# Side-chain swaps in a nanobody against a Novacetimonas restriction endonuclease

The target was a restriction endonuclease, a DNA-cutting enzyme, from Novacetimonas, or possibly one domain of it.

Target sequence: MGEKRKQTSSKTEVHNEPAIEVKSNKVTLTVLNDTIRKKESVGAELIAIVSTQGFTKPAREEAKKRNISVAVIPEAVIIEHRKDREKDKK

Starting nanobody (VHH): EVQLVESGGGLVQTGGSLRLSCTASGSISSFNFIGWYRQVPGTQYELVAGITSRGRIHYEDSVKGRFTISRDNAKNTLYLQMNSLKPEDTGMYYCAGVNLRRNYLSWGQGTQVTVSS

Here is the predicted structure of the unmutated complex.
Amino acid sequence: MGEKRKQTSSKTEVHNEPAIEVKSNKVTLTVLNDTIRKKESVGAELIAIVSTQGFTKPAREEAKKRNISVAVIPEAVIIEHRKDREKDKK
Amino acid sequence: EVQLVESGGGLVQTGGSLRLSCTASGSISSFNFIGWYRQVPGTQYELVAGITSRGRIHYEDSVKGRFTISRDNAKNTLYLQMNSLKPEDTGMYYCAGVNLRRNYLSWGQGTQVTVSS
Repeated sequence: MGEKRKQTSSKTEVHNEPAIEVKSNKVTLTVLNDTIRKKESVGAELIAIVSTQGFTKPAREEAKKRNISVAVIPEAVIIEHRKDREKDKK
Repeated sequence: EVQLVESGGGLVQTGGSLRLSCTASGSISSFNFIGWYRQVPGTQYELVAGITSRGRIHYEDSVKGRFTISRDNAKNTLYLQMNSLKPEDTGMYYCAGVNLRRNYLSWGQGTQVTVSS
């Protein structure tokens, strides 16, 4: 759970950063797999996923197999982050 | 990335108290959310309590009134005061923090809490 994955480097330019995804819905196995594929398609590696609604057991098991960290966070975290980003733009 | 190390776990009787500490290698206030999670073997991890960067506190319903989360930014330490402990509180307790600006999630290695009947 608390292990960091080794960062995967790009073959062309060094823009291959570890990626965290934030989900406002329950993360099922389908949602997890779609998220992994989406990140891979842009040359990123999913290393963590956080959800405000939790994870199904199959999704947690697949994440563990792939060394993807998972955590549930309160929705307030996302709301505060958006407000902070808007404030920084001003 | 800020590293997290938990301490304070142990064996206590029902009705007892424990105080968990989570010490960070850097600024604890840099996290958008930092909190305590627990797992009983064979179950999913559950969020027990946490604090947002703006100071908003969250508790799981089953611990409200018994557990108190707090932080000391000067010591870069997060605390969980656990009172009126029940056998159901037994599990491995982890400190974890998410930084959405720098795009990382840090987990500690965990500290065991065991509540005997």

The site on the target combined largely nonpolar strands, including Ile20, Val22, Ala48 and Ser69 to Ile73, with Pro74 and a helical stretch bearing Val77, Glu80, His81, Lys83 and Asp84. Every structure and outcome here was predicted, and none was measured.

Each candidate was built on the best design so far, called the reference, and its swaps were carried forward only if it ranked higher. All swaps were in the nanobody's binding loops, CDR1 to CDR3. Numbering is sequential along each chain and follows no antibody scheme.

## p.Phe33Pro/p.Arg56Val

This candidate ranked far lower than the starting design. Phe33 in CDR1 had rested on target Ile73, Pro74 and Val77, while Arg56 in CDR2 only grazed the helix. No reliable pose emerged afterward. Proline probably covered less of that nonpolar patch and may have distorted the loop.

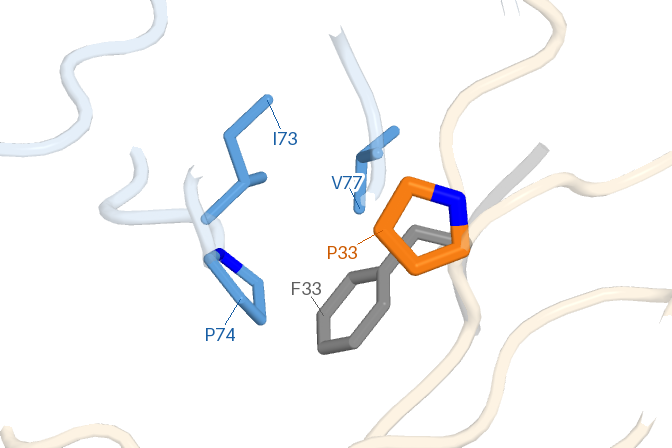
The p.Phe33Pro swap is overlaid on the reference pose, with the old side chain gray, the new one orange and target Ile73, Pro74 and Val77 blue. In every panel, a dashed line is a polar contact in that particular model; only those that persist from model to model count as bonds in the text.

## p.Asn32Gln/p.Leu100Asp

The pair brought a large predicted loss. Asn32 in CDR1 had brushed target Val77 and His81, and Leu100 in CDR3 had leaned on that histidine. The candidate could not be placed confidently, but burying a charge in place of leucine would plausibly be costly.

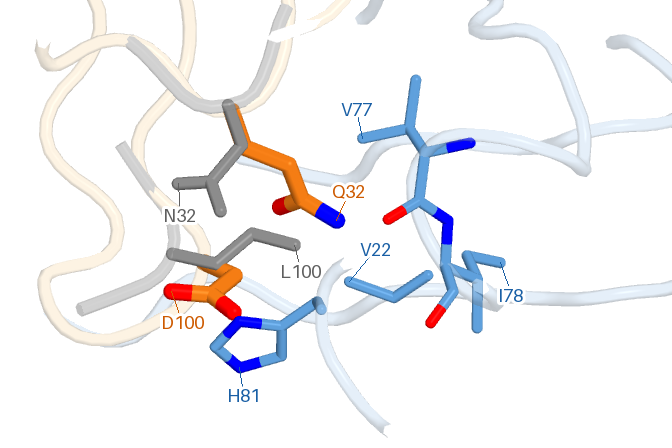
The p.Leu100Asp/p.Asn32Gln swaps are overlaid on the reference pose near target Val22, Val77 and His81.

## p.Thr52Arg/p.Tyr104Ser

These swaps scored below the reference. Thr52 in CDR2 had hydrogen-bonded to target Glu80. Arginine formed a salt bridge there and reached target Ala76 and Val77, but the backbone of binder Arg54 lost its hydrogen bond to Glu80, suggesting that the added bulk shifted the loop. CDR3 position 104 skimmed target Ile20 before and after.

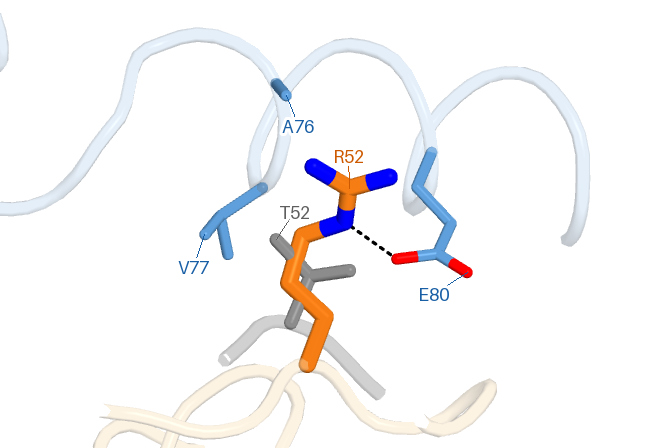
The p.Thr52Arg swap appears with target Ala76, Val77 and Glu80.

## p.Leu100Asn/p.Tyr104Ala

The modelled interaction got much weaker. The swaps removed the leucine beside target His81 and the ring near target Ile20, leaving no dependable pose. Asparagine is neutral, so polarity alone may be unwelcome at binder position 100, although the alanine could have contributed.

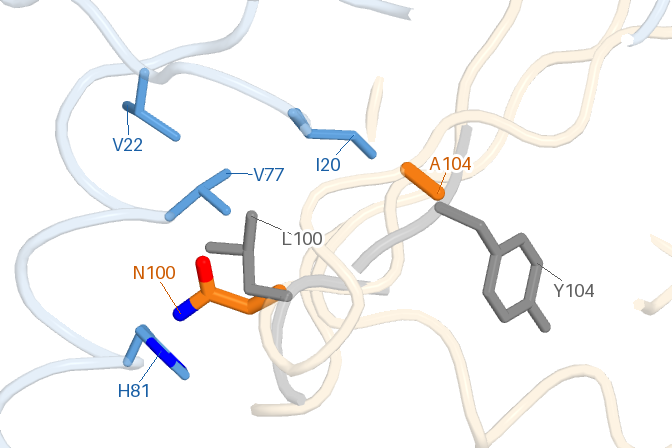
The p.Leu100Asn/p.Tyr104Ala swaps are laid onto the reference pose beside target Ile20, Val22 and His81.

## p.Arg101Asn/p.Leu105His

This was a much poorer predicted binder. In CDR3, Asn101 gave up arginine's salt bridge to target Asp88. Binder Leu105 had lain against target Ala48 and Ser69, whereas the more polar histidine kept only Ala48. Either loss could have mattered.

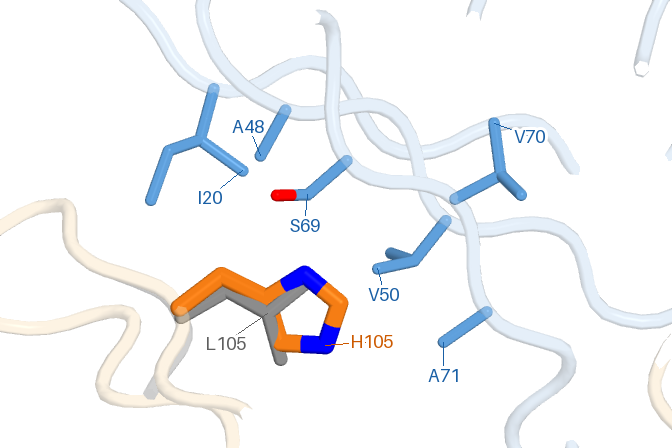
The p.Leu105His swap is shown with target Ala48, Ser69, Val70 and Ala71.

## p.Arg54His/p.Leu100His

The double histidine candidate scored far below the reference. Arg54 in CDR2 had stretched along target Glu80 and Lys83 to form a salt bridge with Asp84. Histidine, shorter and mostly neutral, would struggle to copy this, and it is also more polar than the binder's Leu100. The new pose was too uncertain to interpret.

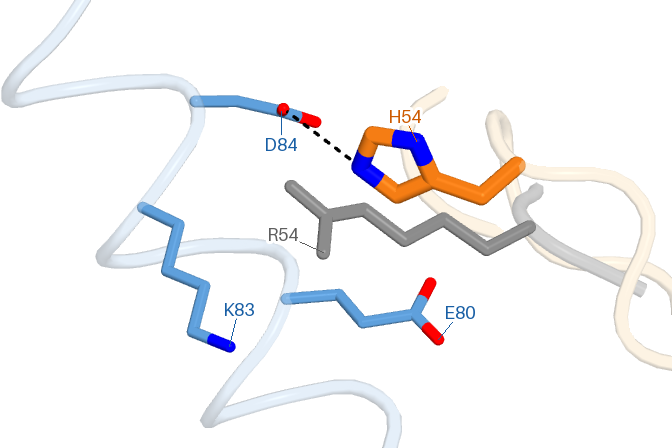
The p.Arg54His swap appears beside target Glu80, Lys83 and Asp84.

## p.Phe33Pro/p.Asn103Thr

A large predicted loss followed. Asn103 in CDR3 had hydrogen-bonded to the backbone of target Ile20, and no trustworthy pose showed what threonine did instead. Proline at binder position 33 had now fared badly with different partners, which cast suspicion on it without isolating it.

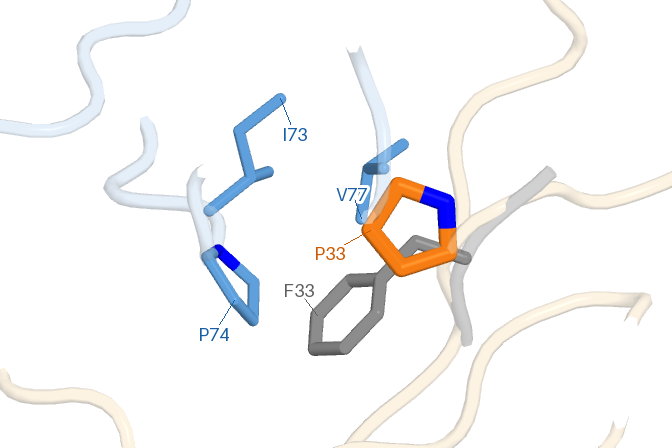
The p.Phe33Pro swap is superimposed on the reference pose at target Ile73, Pro74 and Val77.

## p.Thr52Arg/p.Leu100Arg

With these arginines, the design ranked far lower. They replaced compact residues facing target Glu80 and His81, and the complex became uncertain. The drop exceeded that of the earlier candidate with Arg52, perhaps because binder position 100 tolerated charge poorly.

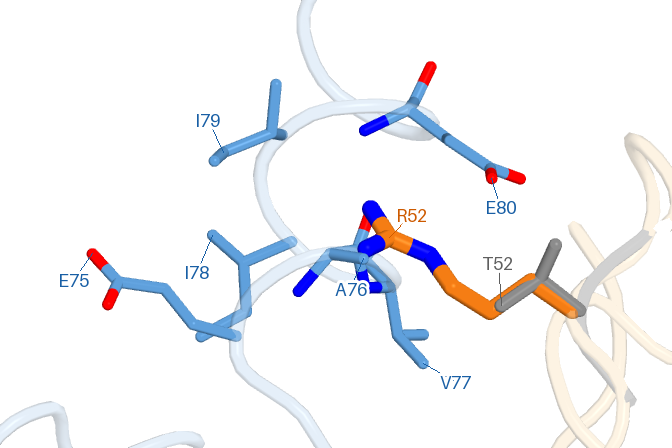
The p.Thr52Arg swap is overlaid on the reference pose along target Glu75 to Glu80.

## p.Leu100Arg/p.Leu105Arg

Predicted binding became far weaker. The CDR3 leucines had met target His81, Ala48 and Ser69. No convincing pose remained, and a likely reason is that long, charged side chains would have to shed water to occupy these largely nonpolar surroundings.

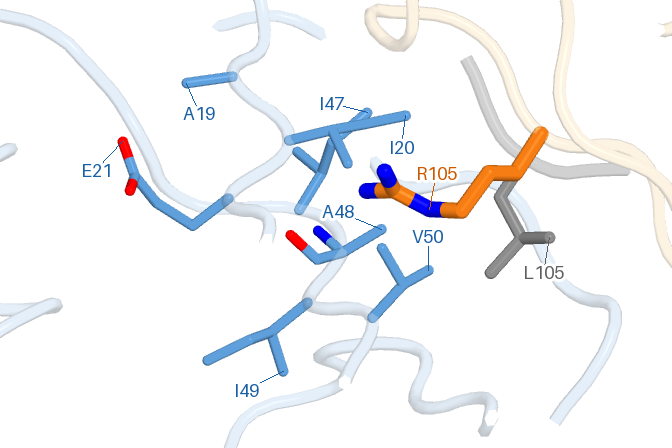
The p.Leu105Arg swap is laid onto the reference pose near target Ile20, Ala48 and Val50.

## p.Phe33Ile/p.Arg56Lys

This pair scored far below the reference. Binder Ile33 still met target Pro74 and Val77 but no longer reached Ile73, while binder Lys56 stayed as peripheral as arginine. Hydrophobicity alone therefore seemed insufficient at position 33, where the broad ring may be needed to span the patch.

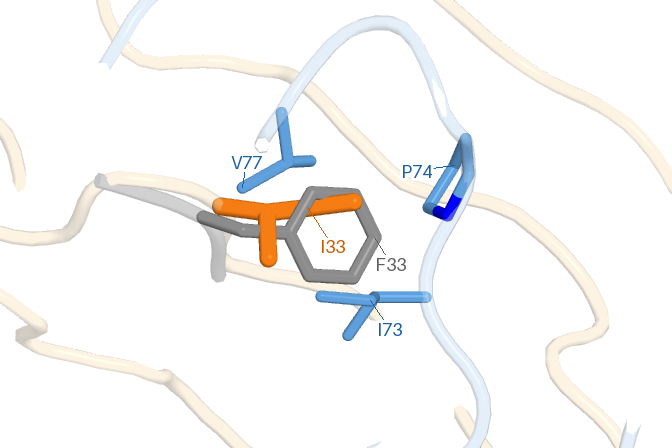
The p.Phe33Ile swap is drawn with target Ile73, Pro74 and Val77.

## p.Asn99Ser/p.Tyr104Phe

The candidate ranked higher and became the reference, carrying both CDR3 swaps forward. Position 99 had no stable target contact in either form, and Phe104 merely skimmed target Ile20, as tyrosine had.

The differences lay elsewhere. Binder Leu100 gained packing against target Val22, binder Leu105 reached target Val70, and framework Trp107 hydrogen-bonded to that valine's backbone. Framework Tyr37 lost its packing against target Ala71. A smaller residue at 99, the missing hydroxyl at 104, or both may have let CDR3 settle against the strands.

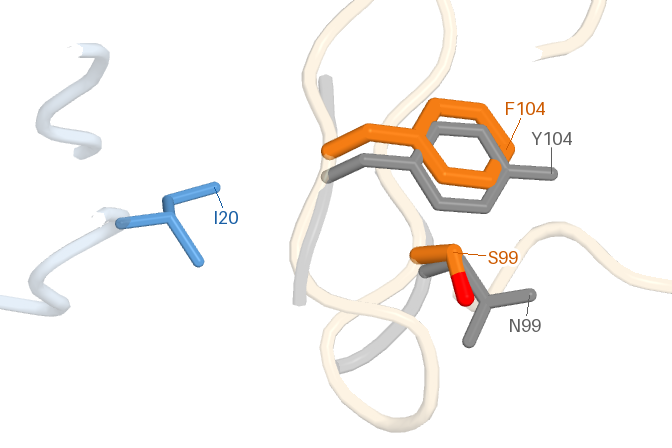
The p.Tyr104Phe/p.Asn99Ser swaps appear with target Ile20.

## p.His58Ser/p.Leu100Pro

Against the new reference, this was a large predicted loss. His58 in CDR2 had rested on target Pro74, and binder Leu100 had spanned target Val22 and His81. The candidate lacked a reliable pose. Proline offers less reach than leucine and restricts the backbone, so it may have disrupted CDR3.

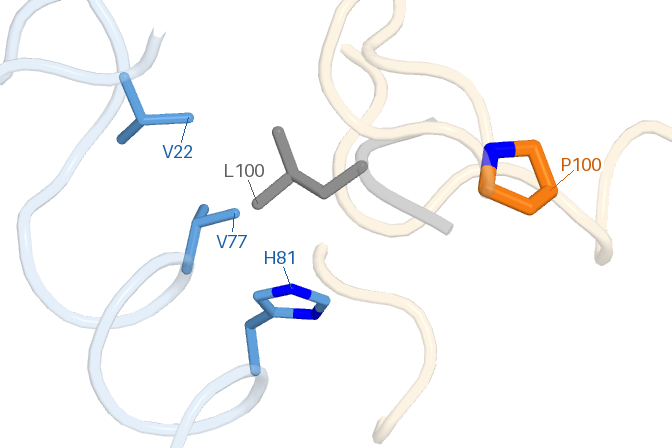
The p.Leu100Pro swap is superimposed on the reference pose among target Val22, Val77 and His81.

## p.Arg56Thr/p.Asn103Arg

The ranking hardly moved, so the reference stayed. Binder Thr56 gained a hydrogen bond to target Glu80 while the backbone of binder Arg54 lost its own, possibly an even trade. Binder Arg103 lay against target Ile20, which asparagine only brushed in this reference.

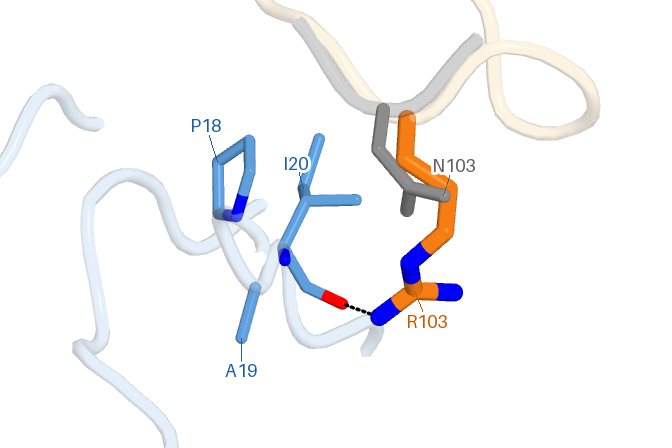
The p.Asn103Arg swap is shown beside target Pro18, Ala19 and Ile20.

## p.Thr52Tyr/p.Phe104Leu

The result was a poorer predicted binder. Binder Tyr52 spread over target Pro74, Ala76, Val77 and Glu80 but lacked threonine's hydrogen bond. Binder Arg54 lost its backbone bond to Glu80 and its contact with target Lys83, again suggesting crowding from position 52.

Binder Leu104 remained marginal. Elsewhere, binder Asn32 gained a hydrogen bond to target His81, and binder Arg101 approached the like-charged target Arg85.

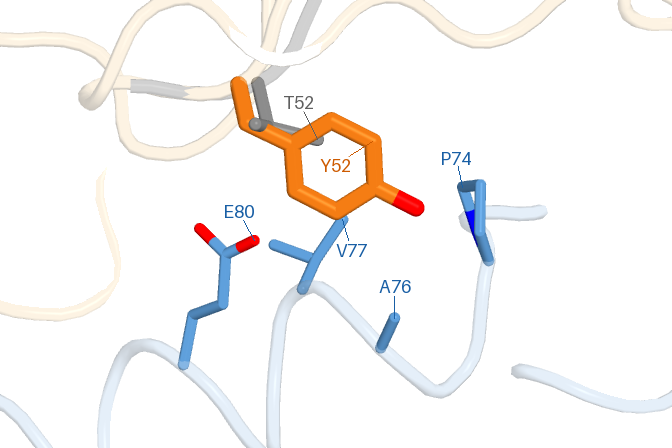
The p.Thr52Tyr swap appears with target Pro74, Ala76, Val77 and Glu80.

## p.Leu100His/p.Phe104Trp

This candidate ranked far lower. It could not be positioned with confidence, leaving the cause open. Histidine may have fitted poorly between target Val22 and His81, or the bulky tryptophan near target Ile20 may have disturbed CDR3.

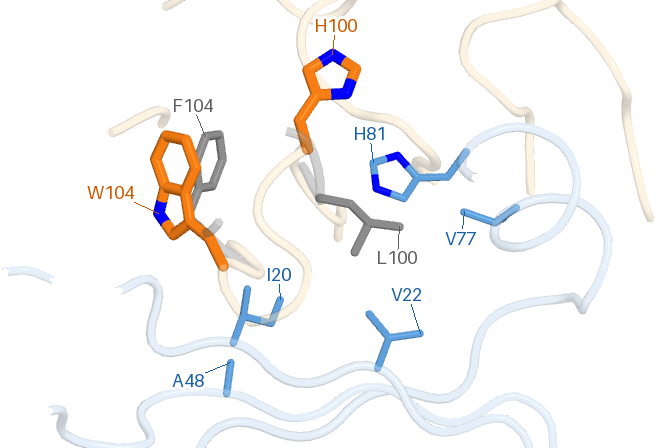
The p.Leu100His/p.Phe104Trp swaps are overlaid on the reference pose near target Ile20, Val22 and His81.

## p.His58Asn/p.Asn103Gln

These swaps scored about level with the reference and were not kept. Binder Asn58 preserved the contact with target Pro74, suggesting that a ring was unnecessary there. Binder Gln103 lay against target Ile20 and hydrogen-bonded to its backbone, with no net benefit for the pair.

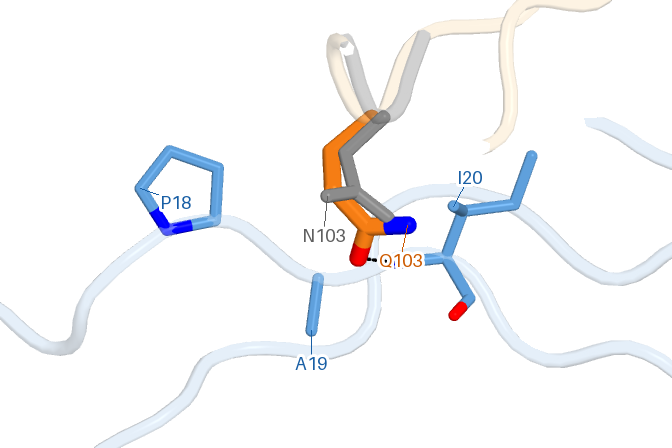
The p.Asn103Gln swap is drawn beside target Pro18, Ala19 and Ile20.

## p.Ser53Gly/p.Asn103Ala

The modelled interaction got stronger, and both swaps entered the reference. Gly53 in CDR2 grazed target Glu80 as serine had. Binder Ala103 kept light contact with target Pro18 and Ile20 and also brushed Ile47. These contacts did not explain the gain. Glycine may have eased the CDR2 turn, or alanine may have suited its nonpolar neighbors.

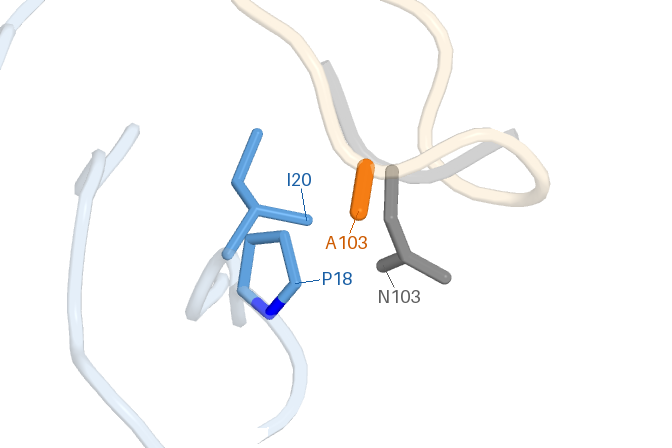
The p.Asn103Ala swap appears with target Pro18 and Ile20.

## p.Asn32Ser/p.Arg102Gly

Predicted binding was essentially unchanged, and the reference stood. Binder Ser32 still skimmed target Val77 but no longer His81. CDR3 position 102 made no lasting target contact either way, so both original side chains appeared dispensable.

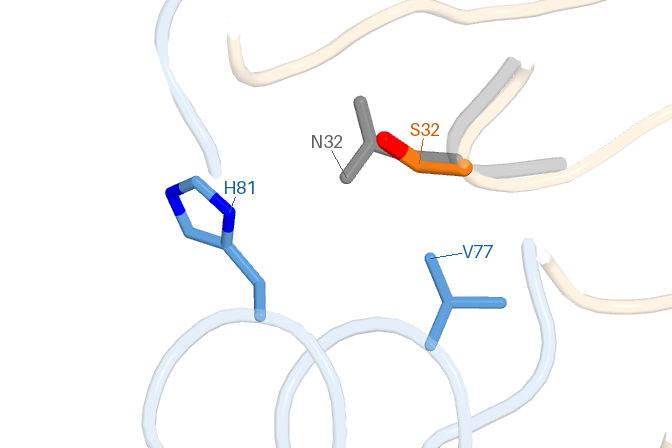
The p.Asn32Ser swap is shown near target Val77 and His81.

## p.Asn32Tyr/p.Arg54Tyr

The tyrosines produced a large predicted loss. Both hydrogen-bonded to target Asp84, binder Tyr32 met target His81, and binder Tyr54 kept the backbone bond to target Glu80. However, the salt bridge to Asp84 vanished, and binder Leu105 and Trp107 lost their hold on target Val70. The new helix contacts apparently could not compensate.

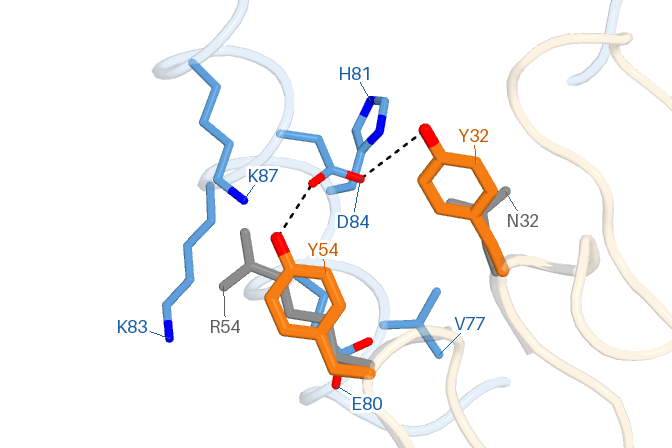
The p.Arg54Tyr/p.Asn32Tyr swaps appear with target Glu80, His81, Lys83 and Asp84.

## The final design

The best design carried p.Ser53Gly/p.Asn99Ser/p.Asn103Ala/p.Tyr104Phe and ranked far higher than the start.

Final sequence: EVQLVESGGGLVQTGGSLRLSCTASGSISSFNFIGWYRQVPGTQYELVAGITGRGRIHYEDSVKGRFTISRDNAKNTLYLQMNSLKPEDTGMYYCAGVSLRRAFLSWGQGTQVTVSS

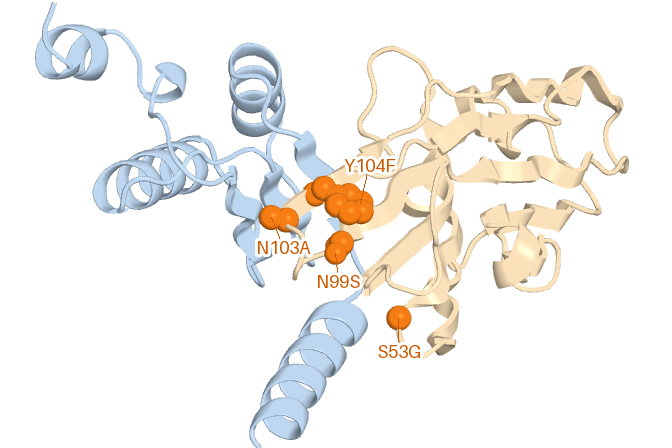
The whole final complex shows the target in pale blue, the binder in pale orange and the changed side chains as orange spheres.

## What this target wants from a binder

The predictions favored a nonpolar center: binder Phe33 across target Ile73, Pro74 and Val77, binder Leu100 against target Ile20, Val22 and His81, and binder Leu105 over target Ala48 and Ser69 to Ala71. Framework Tyr37 and Trp107 hydrogen-bonded to the target backbone at Val72 and Val70, respectively, and framework Gln44 engaged target Arg60.

Along the helix, they favored a small hydrogen-bonding residue, binder Thr52, at target Glu80, and a long cation, binder Arg54, reaching target Asp84. Histidine or asparagine served at binder position 58.

The predicted gains came from smaller or less polar residues beside these anchors, at binder positions 53, 99, 103 and 104. The predictions argued against polar, charged or proline replacements for Leu100, polar or charged ones for Leu105, bulk at 52, and removing the ring at 33 or the charge at 54. Because swaps always came in pairs, each single-position preference remains an inference.